# Reading a nanobody's interface with a DUF3568 protein

The surface this binder covers is made of an alanine-rich helix, the strands beside it and several loops, one of them near the end of the chain. It belongs to a DUF3568 family protein from unclassified Opitutaceae, and the binder is a 118-residue nanobody.

Target sequence: MTMKIPLVLSATLAVSALVTGCKTVDVSSRESGSMQAVYQYGEFSMLLNGTAPAAAAAAEAAIKELDLYAVSKKLNTYDAELVARTRKDQKVTIAINEVNSRQTMIKIRVGATGDLAVSRQIYDAVERNMAAGDKPAH

Starting nanobody: EVQLQESGGGLVQAGGSLRLSCAASGSSIKNYFMGWYRQAPGKQREVVAVIASNGSTAYVDSVKGRFTISRDNAKNTVYLQMNSLKPEDTAVYYCNVQRVRGGSYSEWGKGTLVTVSS

This is the structural model for those sequences.
């Protein structure tokens, strides 16, 4: 049983701008099937299998795949940040933080206020590149 | 499983160059994420450089412009070209292989010592 409701503020809150800033978004994983990401206050967040360095390399590959303009990248052992720009000159920020030895949180913001569609496109490309071998190891 | 054997470490003067090699056996590395890490005395192991299966790379800031990671899938080997070496680069360097699809998998080499004298 999946309970999305605890992450969403009570539906009885009258402040509609705050309530509408928090969503769950269904995403596909070629490895895991349907999963859920969080989109809140213009930031797309999702958990990836792998380490922060692996996610950083996959994000770099995604930037190339989507023909984004790379601006900067910083890699540390347990976190990373990549900055790029879209063809429409929107700033893309990809923040990567390892949560344990097998899993890493990725957070994507496109533009000052966010862009869910573009953020999802970037996430999908990162996820494709995280699964850097569709074939099983022998 | 993948087995990793590093080579190419040694003693070098500051400003010098070394090329580390990581020969893989047991399975092809062509679809795997590969990396170099290092551990200086009294410090935690840290990432140096990583390379995805499609050749995309990332580097820690302290080595950008000086170190280059590359892969030769035909030789099942990953390299770290280290130029303009500094005493701060002194460490044991480890090769790492990862697969994230189909369950996490990670293996480490035994390490190769690089000592940079001033």
């Amino acid at each position: 049983m999946t309970m999305k409701i605890p992450l969403v503020l009570s539906a009885t809150l009258a402040v509609s701008a705050l309530v509408t800033g928090c969503k769950t978004v269904d995403v596909s994983s070629r490895e895991s099937g349907s999963m859920q990401a969080v989109y809140q206050y213009g930031e797309f967040s999702m958990l990836l299998n792998g380490t922060a360095p692996a996610a950083a390399a996959a994000a770099e590959a995604a930037i190339k795949e989507l023909d984004l303009y790379a601006v900067s990248k910083k890699l540390n052992t347990y976190d990373a940040e990549l900055v790029a720009r879209t063809r429409k000159d929107q700033k893309v920020t990809i923040a990567i933080n390892e949560v344990n030895s097998r899993q890493t949180m990725i957070k994507i913001r496109v533009g000052a206020t966010g862009d869910l569609a573009v953020s999802r496109q970037i996430y999908d490309a990162v996820e494709r590149n995280m699964a850097a071998g569709d074939k099983p190891a022998h | 499983e993948v087995q990793l054997q590093e080579s190419g470490g040694g003693l070098v003067q500051a400003g010098g160059s070394l090329r580390l090699s990581c020969a893989a056996s047991g399975s092809s590395i062509k679809n795997y994420f590969m990396g170099w890490y290092r551990q200086a005395p009294g410090k935690q192991r840290e990432v140096v450089a990583v390379i995805a299966s499609n050749g995309s790379t990332a580097y820690v800031d302290s080595v950008k412009g000086r170190f280059t990671i590359s892969r030769d899938n035909a030789k099942n080997t990953v390299y770290l070209q280290m130029n303009s070496l500094k005493p701060e680069d002194t460490a044991v360097y480890y090769c790492n292989v990862q697969r994230v699809r189909g369950g996490s998998y990670s293996e480490w080499g035994k390490g190769t010592l690089v000592t940079v004298s001033s």

Residues are numbered sequentially along each chain, not by an antibody scheme. Every structure and outcome here reflects how a computational model sees the interface, and none comes from a laboratory measurement. Each trial mutates the current lead, the best design so far, and is judged against it.

## CDR2, CDR3 and the target's loops

Binder Arg101, in CDR3, lies against target Arg30, Glu31, Ala131 and Asp134. It forms a salt bridge with Asp134 but sits near the like charge of Arg30. If we introduce R101Y, should we expect the binder to improve?

Result: No, expect a decline. The tyrosine rests on target Asp134 and Lys135, and CDR2 loses contacts with target Ala61 and Lys73. Giving up the salt bridge plausibly costs more than relieving the repulsion gains. The starting design remains the lead.

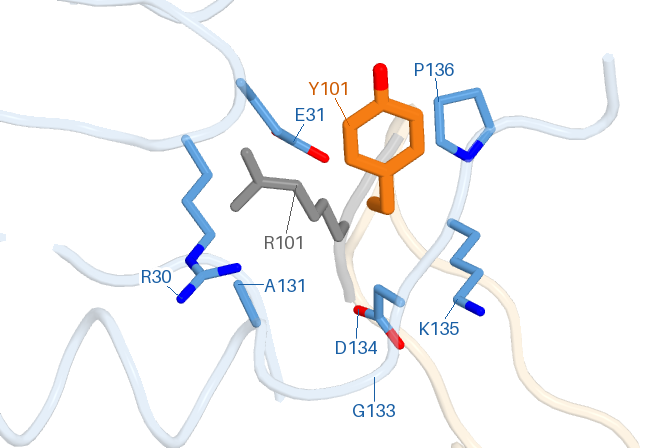
R101Y near target Arg30, Glu31, Asp134 and Lys135, with the old side chain gray, the new one orange and target residues blue. Here and below, any dashes link polar atoms that lie close in one sampled model; a bond that most other predictions lack is treated as absent in the text.

Binder Tyr59, in CDR2, only grazes target Leu75. Is the Y59L variant predicted to bind more tightly than the current lead?

Result: Yes, tighter binding is predicted, and Y59L is carried forward. Leucine also just grazes Leu75, so its own contacts do not explain the gain. The benefit may be indirect: binder Asn31 reaches target Lys135, Phe33 meets target Gly133, the Val100 backbone hydrogen-bonds to target Asp134, and Arg101 no longer sits close to target Arg30's charge.

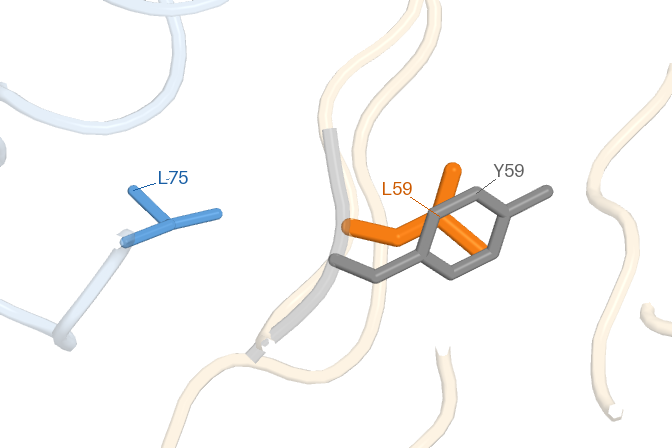
Y59L beside target Leu75.

Binder Arg99, in CDR3, leans on target Asp134. Does R99K cost us anything in predicted binding?

Result: Yes, the predicted loss is large, and the mutation is dropped. The model cannot place this nanobody reliably, leaving no contacts to explain why. Keeping the positive charge is apparently not enough in this lead.

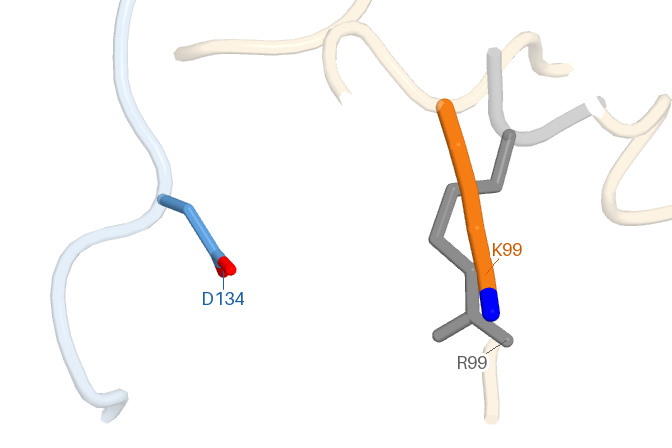
R99K beside target Asp134.

Binder Val50, in CDR2, sits against target Pro53. Is V50M likely to hurt the interaction?

Result: No, the modelled interaction stays about the same. Methionine keeps the Pro53 contact, while binder Asn31 slips off target Lys135. Either nonpolar side chain seems adequate, and the lead keeps valine.

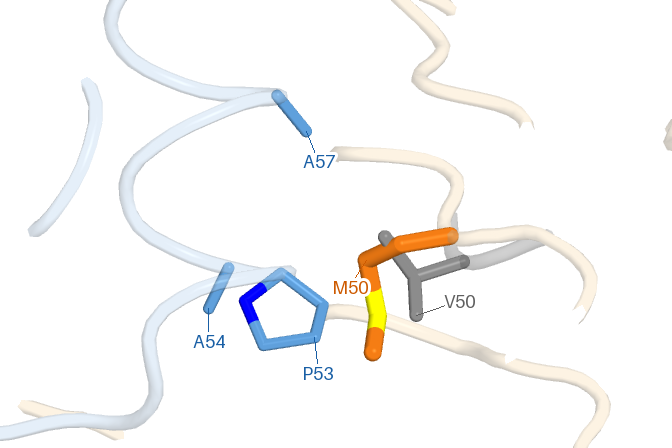
V50M with target Pro53, Ala54 and Ala57.

Binder Ser53, in CDR2, hydrogen-bonds to the backbone of target Ala132 and Gly133, and also nestles against Gly133 with a backbone-to-backbone bond. Weaker or stronger in the prediction: the binder with S53R?

Result: Predicted weaker, so serine stays. Arginine touches and bonds to Ala132 but loses Gly133, and binder Asn31 and Val100 lose their packing against target Lys135 and Asp134, respectively. A small side chain probably lets this target loop come closer.

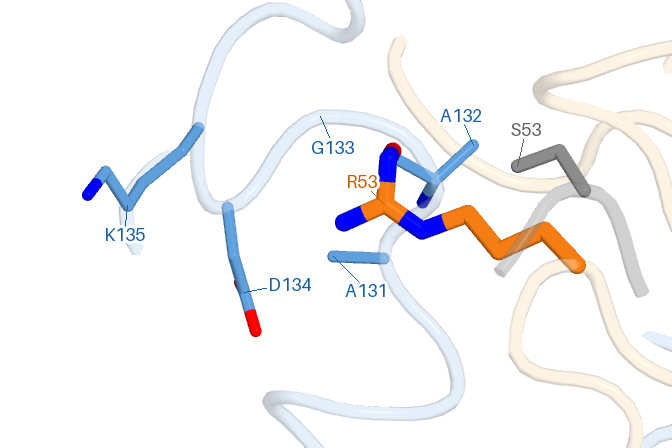
S53R along target residues Ala131 to Lys135.

## The target's alanine-rich helix

Binder Tyr32, in CDR1, brushes target Gly133 and Asp134, while binder Ala58, in CDR2, rests on target Ala56 and Ala57. What is the likely effect of Y32W/A58L?

Result: A predicted gain in binding, and both mutations join the lead. Trp32 merely skims target Ala132, whereas Leu58 fits against target Ala56, Glu60, Lys73 and Leu75. The nanobody shifts: its Val50 moves from target Pro53 to Ala57 and Leu75, its Phe33 trades target Gly133 for Pro53, and its Asn31 leaves target Lys135. Leucine may fill space between helix and strand, but neither mutation is tested alone.

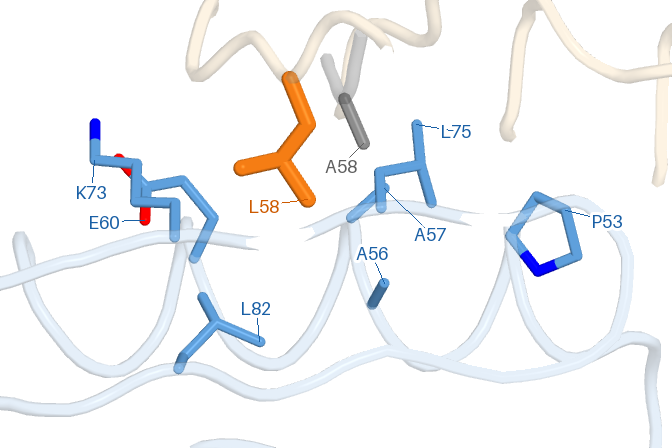
A58L among target Ala56, Ala57, Glu60, Lys73 and Leu75.

Binder Phe33, in CDR1, now covers target Pro53, Ala54 and Ala57. If we introduce F33N, should we expect an improvement?

Result: Yes, improvement is expected, and F33N is kept. Asparagine still touches Ala57 and adds a hydrogen bond to the backbone of target Asn129. The pose moves again, with binder Asn54 bonding to target Ala61 and Lys64, and Leu58 reaching target Leu82. Losses include binder Ala52's contact with target Ala57 and Gln98's bond to target Thr51. A compact amide may let the nanobody settle better while satisfying an exposed backbone group.

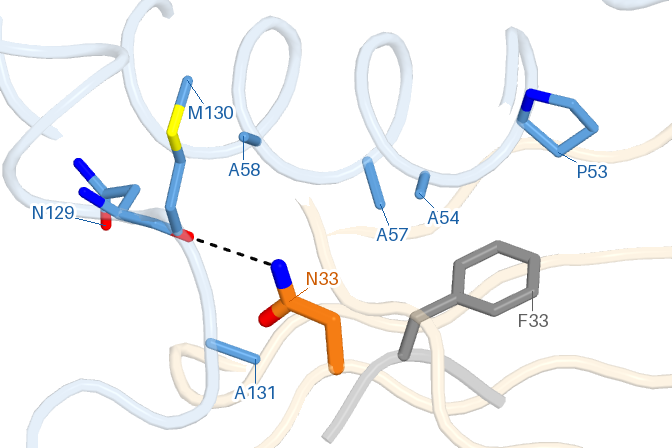
F33N with target Pro53, Ala54, Ala57 and Asn129.

With binder Asn33 holding target Ala57 and Asn129, and binder Leu59 just reaching target Leu75, is N33Q/L59P predicted to bind more tightly than the current lead?

Result: No, it is predicted to bind far less tightly, and the pair is discarded. No dependable pose emerges. Glutamine may be too long for the Asn129 bond, or proline may distort CDR2, and this trial cannot separate the two.

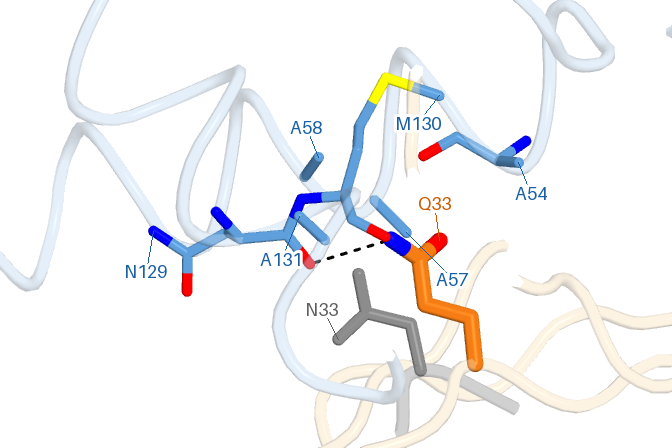
N33Q near target Ala57, Asn129 and Met130.

## The rim near target Ala132 and Lys64

In the present pose, binder Arg99 lies against target Ala132. Does R99P cost us any predicted binding?

Result: Yes, some is lost in the model, and arginine stays. Proline makes only glancing contact with target Thr51, and the backbone bond between binder Arg101 and target Asn49 disappears. Proline's rigid ring may bend CDR3 out of register.

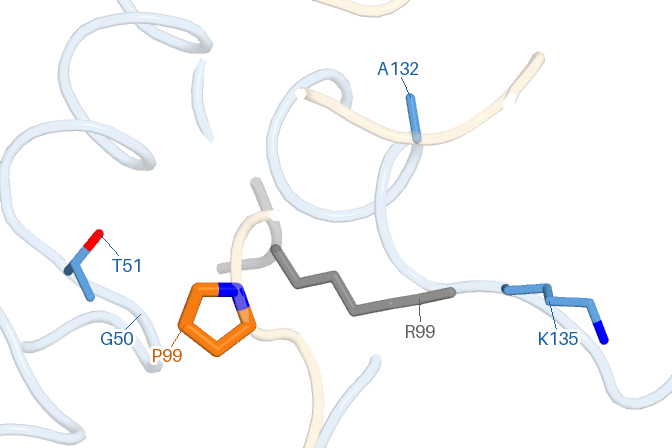
R99P with target Gly50, Thr51, Ala132 and Lys135.

Binder Gly55, in CDR2, hardly meets target Lys64. Could you say whether G55K is likely to hurt the interaction?

Result: No, the predicted interaction is much the same, and the lead is unchanged. The new lysine has equally little contact with target Lys64, so its charge can presumably point into solvent.

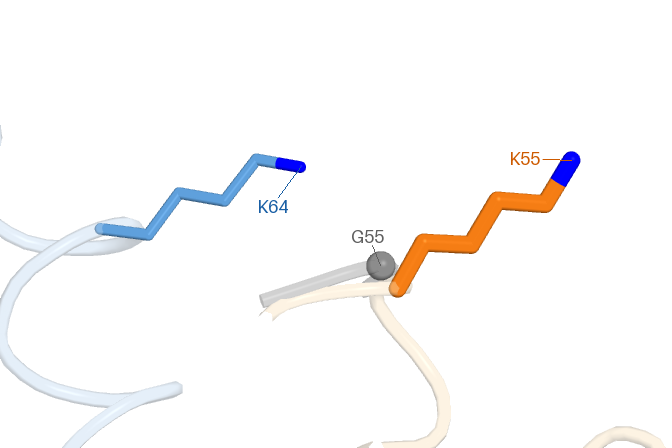
G55K beside target Lys64.

Next door, binder Ser56 rests against target Glu60. Should we expect weaker or stronger binding with S56R?

Result: Much weaker, by prediction, so serine is retained. Arginine does form a salt bridge with Glu60, but it also comes close to target Lys64 and Lys73, and binder Asn54 loses its bonds to target Ala61 and Lys64. Repulsion and bulk probably outweigh the new pairing. An acidic residue has to be read together with its neighbours.

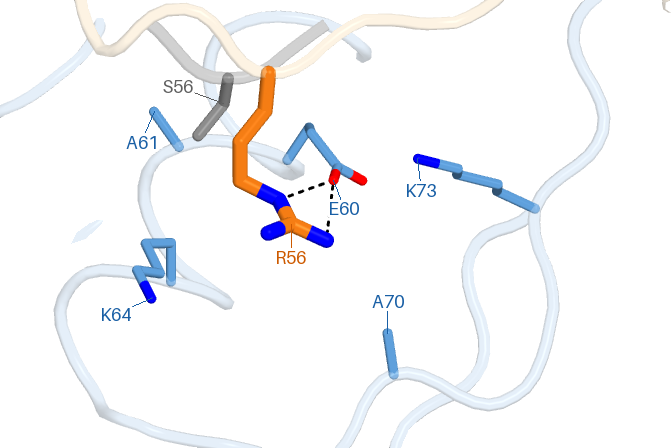
S56R among target Glu60, Ala61, Lys64 and Lys73.

Binder Asn31, in CDR1, lightly touches target Ala131 and Ala132. What is N31T likely to do?

Result: No real change is predicted, and it is not adopted. Threonine makes the same faint contacts, and binder Trp32 settles onto target Ala132. Position 31 seems to contribute little in this pose.

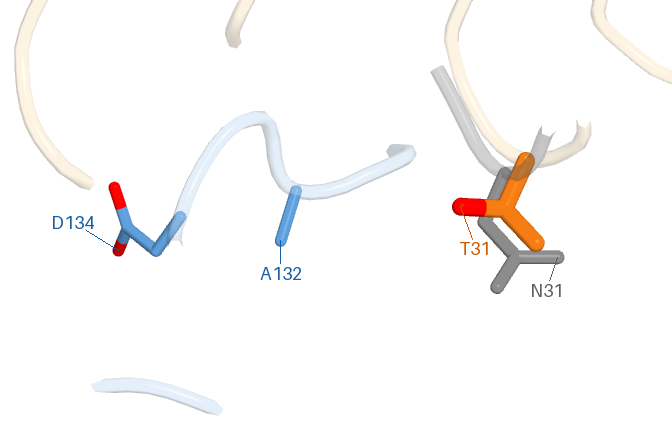
N31T near target Ala132 and Asp134.

## Binder position 33 and CDR3

Return to binder Asn33, on target Ala57 and bonded to Asn129, and binder Leu59, at the edge of target Leu75. If we introduce N33D/L59H, should we expect a better binder?

Result: No, expect a decline, and the lead stands. Asp33 keeps Ala57 but loses the Asn129 bond, while His59 remains marginal. Binder Arg101 exchanges its backbone bond with target Asn49 for a hydrogen bond and salt bridge to target Asp134. Aspartate cannot donate a hydrogen bond as asparagine does, which may explain the loss, though histidine could share the blame.

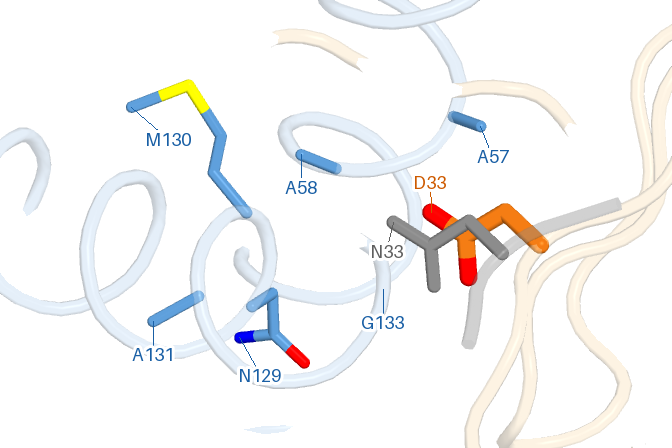
N33D with target Ala57, Asn129 and Met130.

Binder Arg99 contacts target Ala132, and binder Tyr105, also in CDR3, has no lasting contact with the target. Is R99K/Y105F predicted to bind more tightly than the current lead?

Result: No, about as tightly in the model, so neither is kept. Lys99 preserves the Ala132 contact, and Phe105 stays unengaged. Recall that R99K alone fares very badly in an earlier lead, where position 99 faces target Asp134. The changed pose may account for the tolerance, although compensation by Y105F is not excluded.

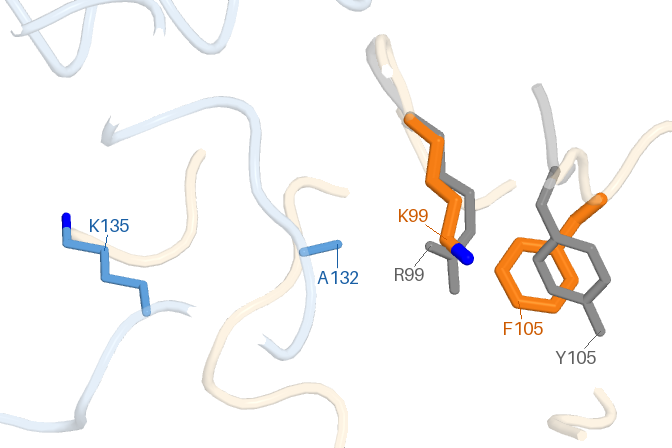
R99K/Y105F with target Ala132 and Lys135.

Now pair binder Asn33, with its hold on target Ala57 and Asn129, with binder Ser104, which has no steady partner on the target. Does N33E/S104G cost us anything in predicted binding?

Result: Yes, a large loss is predicted, and both are dropped. Glu33 moves to target Met130 and Ala131, bonding to the latter's backbone. Binder Trp32, Ala52 and Gln98 gain contacts, but Asn54 loses its bonds to target Ala61 and Lys64, partly reversing the changes that accompany F33N. The longer, charged side chain may be responsible, or glycine may loosen CDR3.

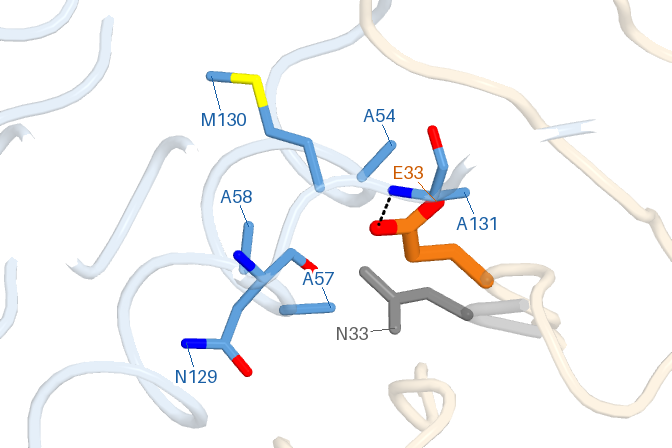
N33E near target Ala57, Asn129, Met130 and Ala131.

## The whole interface

The best design carries Y32W/F33N/A58L/Y59L. It is predicted to be far better than the start, with a confidently modelled interface.

Final nanobody: EVQLQESGGGLVQAGGSLRLSCAASGSSIKNWNMGWYRQAPGKQREVVAVIASNGSTLLVDSVKGRFTISRDNAKNTVYLQMNSLKPEDTAVYYCNVQRVRGGSYSEWGKGTLVTVSS

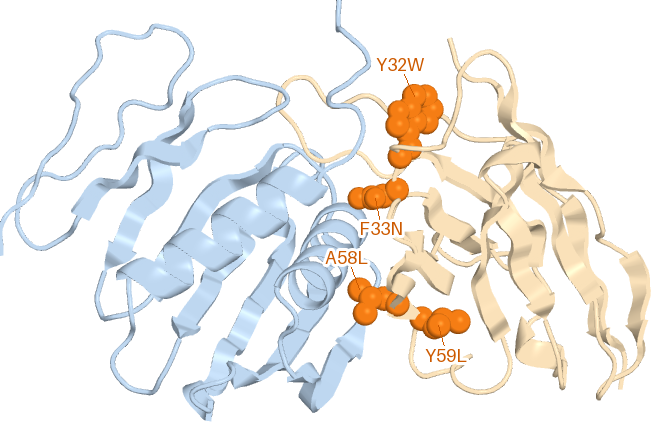
The final complex, with the target pale blue, the binder pale orange and side chains that differ from the start as orange spheres.

So what does this target want? The predictions favor nonpolar cover for its helix and adjoining strand. Binder Tyr37 and Val47 sit on target Pro53, binder Val47, Val50, Leu58 and Val60 gather around target Leu75, and Leu58 extends to target Leu82. In CDR3, Val100 covers target Leu48, Ala54 and Met130. Leucine is preferred to tyrosine at binder position 59 despite scant contact, while Trp32's own contribution is unresolved.

Around that core, the predictions favor compact polar residues that meet the target's backbone, notably binder Asn33 at target Asn129 and binder Asn54 at target Ala61. They also favor keeping binder Arg101, which ends up salt-bridged to target Glu31 and paired backbone to backbone with target Asn49.

They disfavor arginine in place of the binder's serines at 53 and especially 56, where lysines flank target Glu60, and they disfavor proline at binder position 99. Glutamine, aspartate and glutamate at binder position 33 all appear in poorer designs, though always with a second mutation, so asparagine remains the best-supported choice there.